Scientist: How does a small helical binder cover a site that mixes exposed hydrophobic side chains with charged groups and a loop at the chain's end? That is the problem posed by our target, a MULE transposase domain-containing protein from Bifidobacteriaceae, possibly just one domain of it.

Target: MALPNVPARSLPIARATLTRHIAWCWNVPVPRPPVTGVVESQILMDGIYLPYGWCLLIAMNTKHVLAWQWCTRESTASYTALLHQLVKPDCVCLDGGIGAHTTLKNVWPEVKVQRCLVHVARNVRTYLTSHPHSDAGRSLLGLSKKLLKVETINQAIQWEELLNQWYQTYGHLIHERTRNPCYPYESPAWWYTHNRLRKAYRLLERLTKKQNLFTYLDPELAKHGELLRSTNRLEGGPNKTIRRLLLVHTGLSEPHMRCAVEWILQSMSEKTYYYH

Starting minibinder: MSIYDFLNEEQKEIAKKYGLPEDDDDIEEAIEVIEKIQEDGDKEGSNQPQSLAQLLLVLLALQ

Colleague: All structures and outcomes here are computed, and none is confirmed by experiment. Each candidate is built on the running best and compared with it. Substituted residues always belong to the binder, and the partners I name belong to the target.

Scientist: What does E28Y do, in the binder's second helix?

Colleague: Glu28 only grazes target Leu18. Predicted binding is essentially unchanged, so we keep the starting design. Tyr28 reaches Leu3, while binder Gln50 stops packing against Tyr274, and the two effects may cancel.

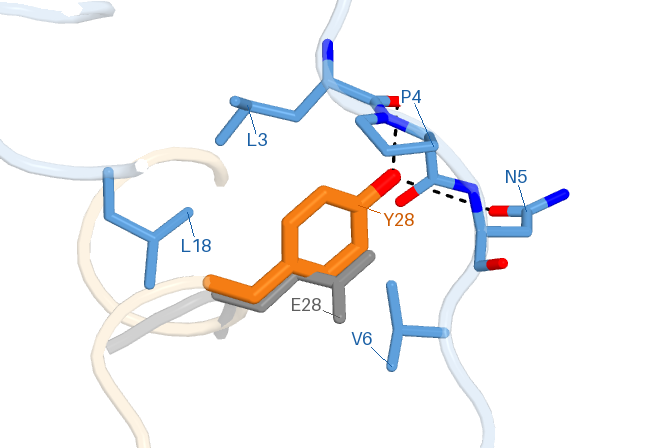
E28Y near target Leu3 and Leu18, with the old side chain gray, the new one orange and target residues blue. These views use one predicted model apiece and draw its polar contacts as dashes; the text follows the consensus of the predictions, so the two can differ.

Scientist: And D5Y, in the loop at the binder's N-terminus?

Colleague: Asp5 hydrogen-bonds through its backbone to target Arg244. The candidate is predicted to bind better and becomes the running best. Tyr5 keeps that bond and lies against Arg244 and Val248, probably covering nonpolar surface that the short aspartate leaves open.

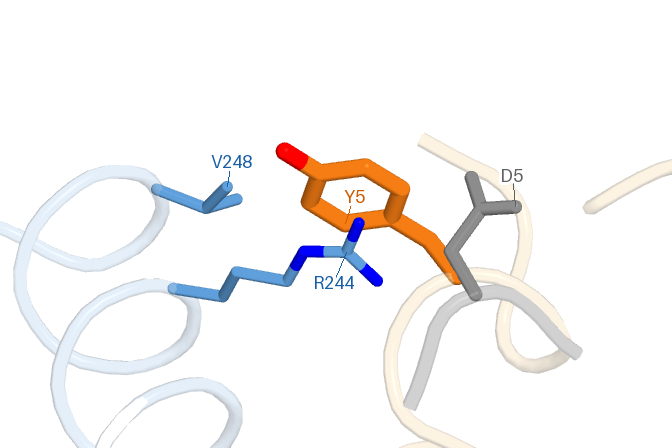
D5Y beside target Arg244 and Val248.

Scientist: What about V58E+L62I, in the third helix?

Colleague: Val58 sits against target Cys25, Trp26, Ala260 and Trp263, and Leu62 against Trp26, His249 and Leu252. The predicted loss is large, with no reliable binding geometry left. Burying a carboxylate among nonpolar groups is a likely cost, though Ile62 may contribute.

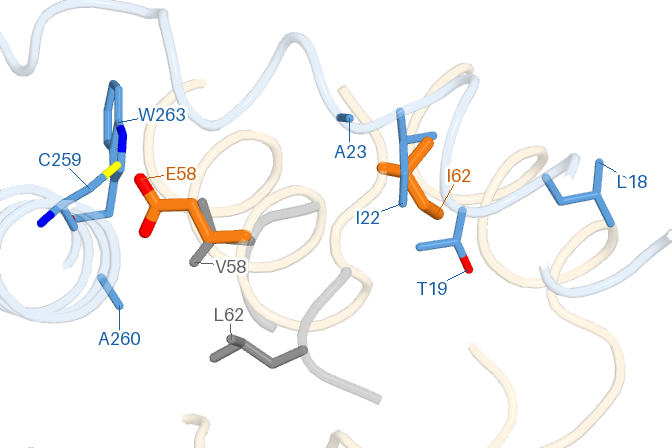
V58E+L62I laid onto the earlier design's pose, near target Ile22, Ala260 and Trp263.

Scientist: How does Q54F+V58I fare?

Colleague: Gln54 touches target Val28 and Trp263, a helical turn from Val58 and its nonpolar pocket. Predicted affinity is about the same, and neither substitution is kept. Phe54 adds Trp24, and Ile58 retains valine's partners, suggesting that the pocket has room for an extra carbon.

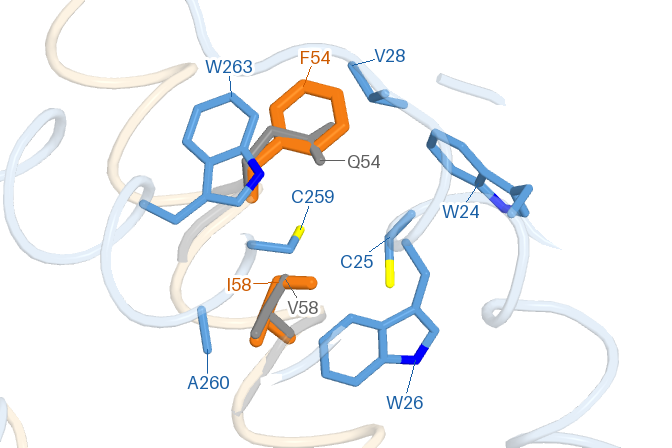
Q54F+V58I among target Trp24, Cys25, Trp26, Val28 and Trp263.

Scientist: What happens with D24S, in the loop before the second helix?

Colleague: The backbone of Asp24 hydrogen-bonds to target Arg15. Predicted binding is sharply reduced. Ser24 has no lasting partner, and although binder Leu62 gains Leu245, contacts with Ile22, Tyr273 and Tyr274 disappear elsewhere. Serine has the same backbone, so the lost bond is an incomplete explanation; perhaps aspartate shapes the loop.

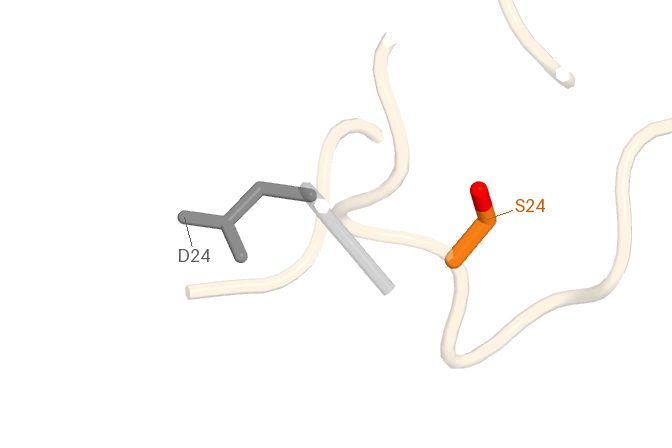
D24S, with the old binder laid onto the new pose and no target residue close enough to draw.

Scientist: And I27Q+Q54F?

Colleague: Ile27, in the second helix, rests on target Arg15 and Leu18, and Gln54 on Val28 and Trp263. This pair is predicted to bind worse. Gln27 retains only Leu18, while Phe54 again adds Trp24. Since Phe54 is tolerated alongside Ile58, I suspect the polar Gln27, but it is never tested alone.

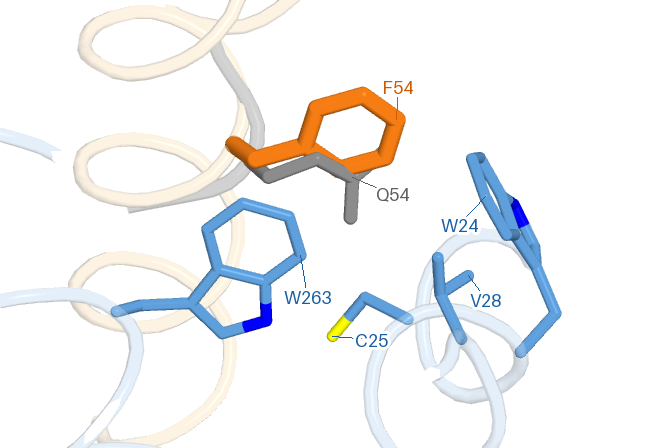
Q54F beside target Trp24, Cys25, Val28 and Trp263.

Scientist: What comes of Q48D+L57Q, both in the third helix?

Colleague: Gln48 lies against target Lys271, and Leu57 covers Ile22, Trp24 and Cys25. Together the substitutions are predicted to destabilize the complex severely, and the binder has no dependable placement. An amide may suit that hydrophobic patch poorly, or aspartate may lack glutamine's reach; we cannot separate them.

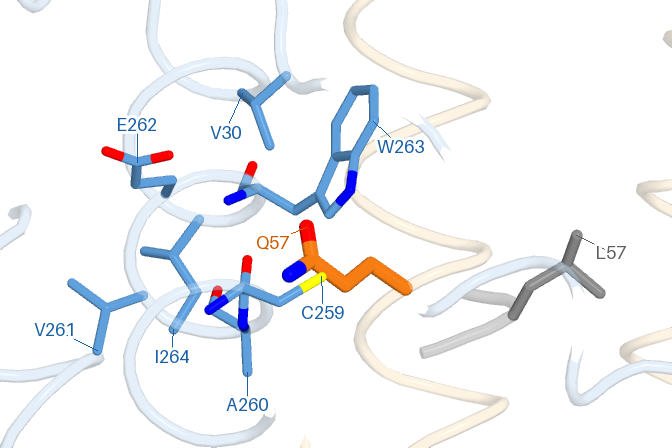
L57Q laid onto the earlier design's pose, near target Ala260, Trp263 and Ile264.

Scientist: Y5F removes a hydroxyl. What follows?

Colleague: Tyr5 contacts target Arg244 and Val248. Predicted affinity is lower. Phe5 keeps its backbone bond and packing with Arg244 but loses Val248. The hydroxyl has no evident bonding partner, so it may help by extending or positioning the ring.

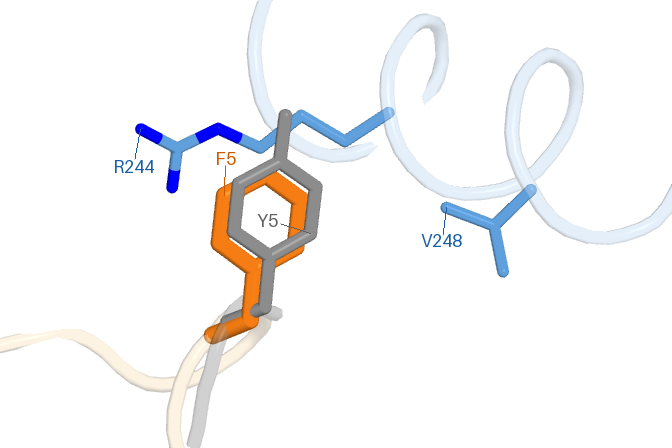
Y5F beside target Arg244 and Val248.

Scientist: What about N47L, at the start of the third helix?

Colleague: Asn47 hydrogen-bonds to both the backbone and side chain of target Thr272, and touches Lys271 and Tyr274. The result is a predicted loss. Leu47 makes no persistent contact, and binder Gly45 and Gln50 lose their bonds to Tyr274. The asparagine amide seems to help hold the target's tail in place.

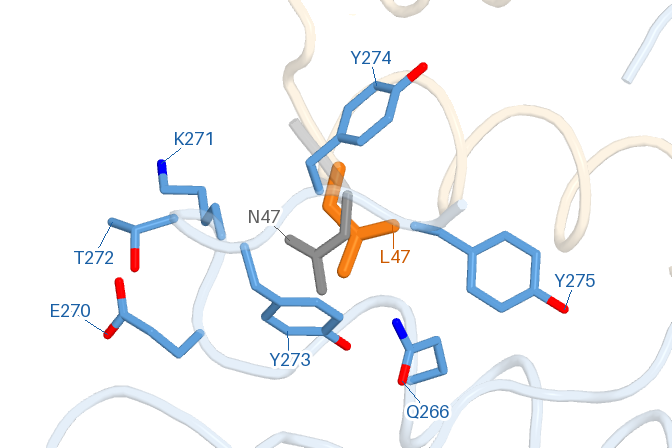
N47L near target Lys271, Thr272 and Tyr274.

Scientist: And G45L, in the preceding loop?

Colleague: Gly45 pairs backbone to backbone with target Tyr274. The candidate is predicted to bind worse. Leu45 loses that bond and merely brushes Tyr273, perhaps because the pairing needs glycine's small size or unusual backbone angles.

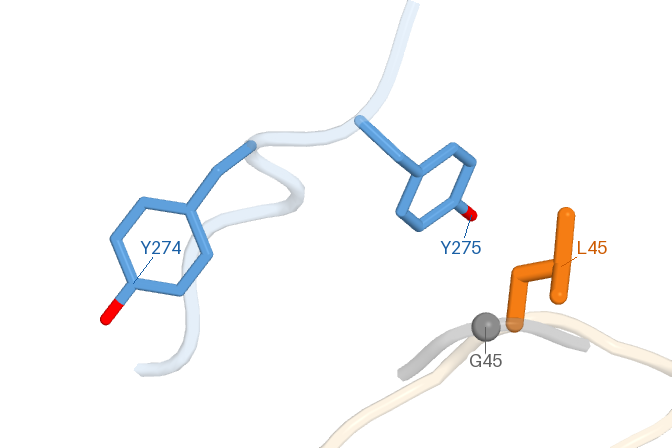
G45L near target Tyr274 and Tyr275.

Scientist: What does Q54M+L57Y do?

Colleague: Gln54 meets target Val28 and Trp263, and Leu57 meets Ile22, Trp24 and Cys25. Predicted binding is improved, making this the running best, with Tyr5 retained. Met54 adds Trp24 and Cys25, Tyr57 keeps leucine's partners, and binder Glu28 settles against Leu18. A flexible thioether and a broad ring plausibly cover the patch more fully, though the credit belongs to the pair.

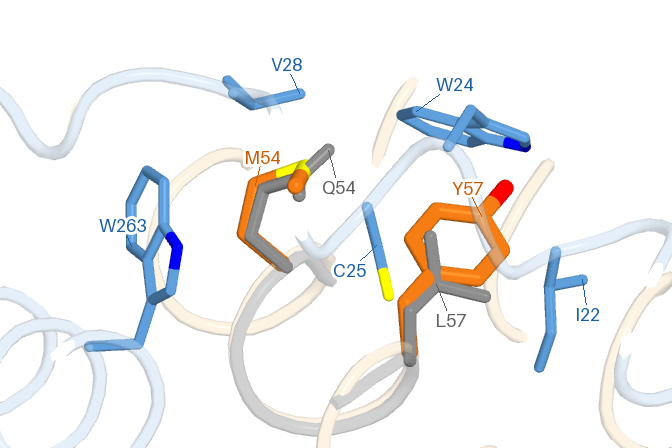
Q54M+L57Y among target Ile22, Trp24, Cys25, Val28 and Trp263.

Scientist: How does Y57K compare?

Colleague: Tyr57 spans target Ile22, Trp24 and Cys25. Predicted affinity is far lower. Lys57 retains only Ile22, the binder shifts, and its Ile27 loses Leu18. Binder Glu44 also loses its salt bridge to Lys271 and its contact with Tyr273. A slender, charged chain apparently cannot cover this surface as leucine or tyrosine does.

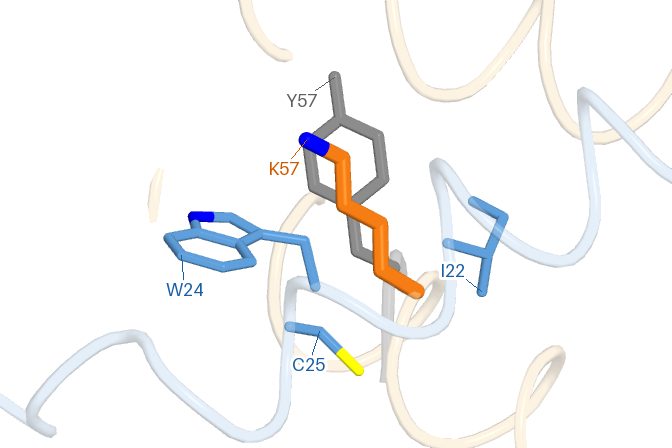
Y57K beside target Ile22, Trp24 and Cys25.

Scientist: And D25G+A61F?

Colleague: Loop residue Asp25 has no regular partner, while Ala61, in the third helix, touches target Ile22 and Trp26. Predicted binding is about unchanged, so the running best stands. Gly25 also stays clear of the target, and Phe61 adds Thr19 and Ala23. The ring seems to fit, but any benefit could be masked by a looser loop.

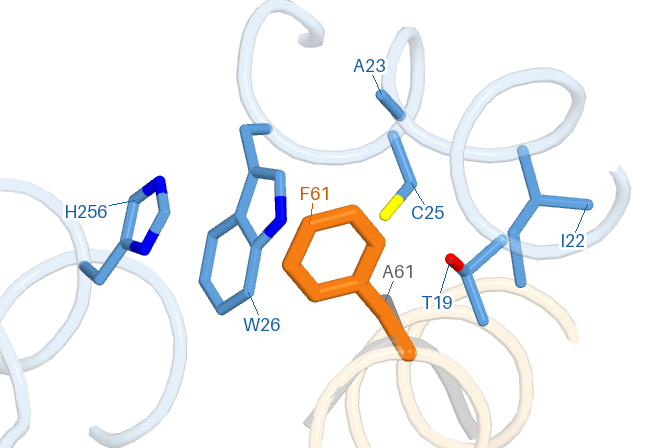
A61F near target Thr19, Ile22, Ala23 and Trp26.

Scientist: What about L62F, the next position along?

Colleague: Leu62 nestles among target Trp26, His249 and Leu252. Here the predicted loss is large. Phe62 keeps those partners and adds Leu245 and Ala260, while binder Glu44 parts from Lys271 and Tyr273. The local contacts don't explain it, though a rigid ring might crowd the pocket and displace the helix.

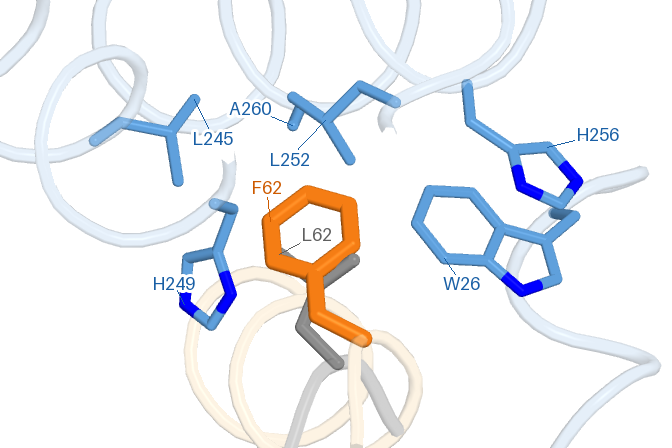
L62F among target Trp26, Leu245, His249, Leu252 and Ala260.

Scientist: What happens with S51V+M54Y?

Colleague: Ser51, in the third helix, hydrogen-bonds to target Gln266 and touches Ser267; Met54 contacts Trp24, Cys25, Val28 and Trp263. Predicted binding is reduced. Val51 adds Trp263 but cannot form serine's bond, and Tyr54 gives up Cys25 and Val28. At the target's tail, binder Asp42 gains a bond to His276 while Glu44 and Gln50 lose interactions. Either substitution could be responsible.

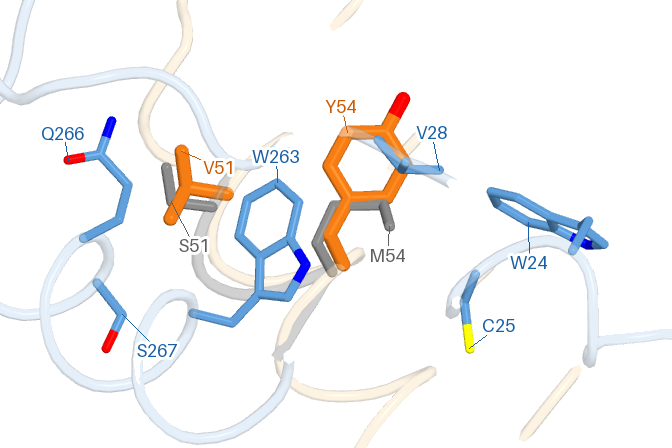
S51V+M54Y near target Trp24, Val28, Trp263 and Gln266.

Scientist: And M54E?

Colleague: Met54 lies between target Trp24 and Trp263, also touching Cys25 and Val28. The substitution is predicted to destabilize the complex greatly. Glu54 keeps only the tryptophans, and the binder moves: its third helix picks up His21 and Leu18 as its second loses contacts with Arg15, Leu18 and Ile22. Similarly sized glutamine is tolerated here, so charge is the likely problem.

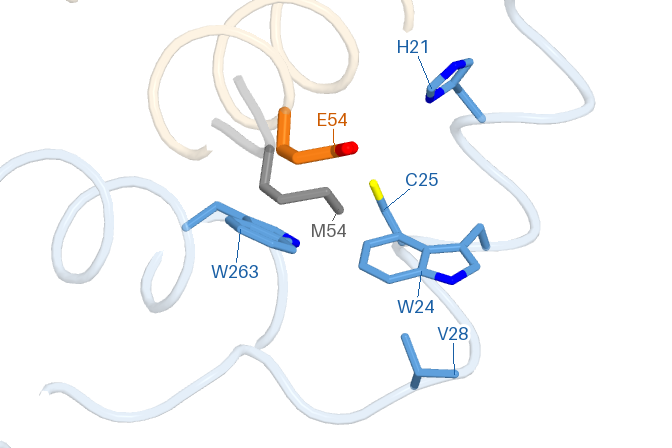
M54E near target Trp24, Cys25, Val28 and Trp263.

Scientist: What does S51M do?

Colleague: Ser51 offers its hydroxyl to target Gln266 and sits beside Ser267. The candidate is predicted to bind worse. Met51 reaches Pro31 and Trp263 but loses the hydrogen bond and Ser267, and binder Glu44 leaves Lys271 and Tyr273. As with valine, added nonpolar contact does not appear to replace a small polar group.

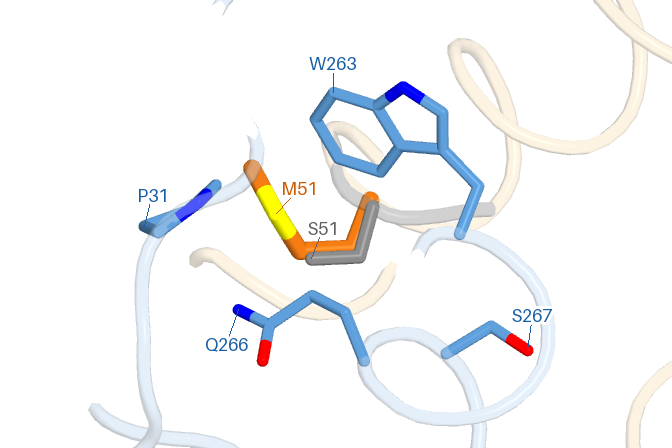
S51M beside target Pro31, Trp263, Gln266 and Ser267.

Scientist: Which design is best overall?

Colleague: The one carrying D5Y+Q54M+L57Y, which is predicted to bind far better than the start, with a confidently modelled interface.

Its sequence: MSIYYFLNEEQKEIAKKYGLPEDDDDIEEAIEVIEKIQEDGDKEGSNQPQSLAMLLYVLLALQ

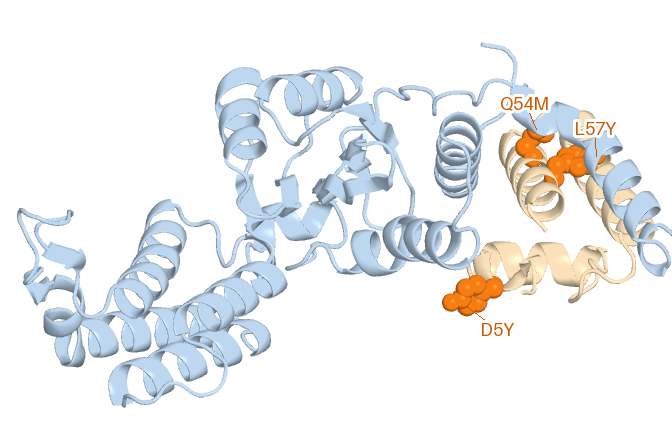
The final complex, with the target pale blue, the binder pale orange and side chains that differ from the start as orange spheres.

Scientist: So what does this target want from a binder?

Colleague: The predictions favor an uncharged, largely hydrophobic face on the third helix, covering target Ile22, Trp24, Cys25, Trp26 and Trp263. On the binder, that means Met54 with Tyr57, a compact aliphatic residue at 58 and leucine at 62, supported by Leu55, Leu60 and Ala61. They also favor Tyr5 beside Phe6 against target Arg244 and Val248, and probably a nonpolar residue at 27 against Leu18.

Toward the target's C-terminus, they favor polar pairing: binder Gly45 with Tyr274, Asn47 with Thr272 and Ser51 with Gln266. Asp24 is worth keeping, though its role is unclear. They disfavor charge at binder positions 54 and 57 and probably 58, phenylalanine at 62, and hydrophobic replacements at 45, 47 and 51 that sacrifice hydrogen bonds.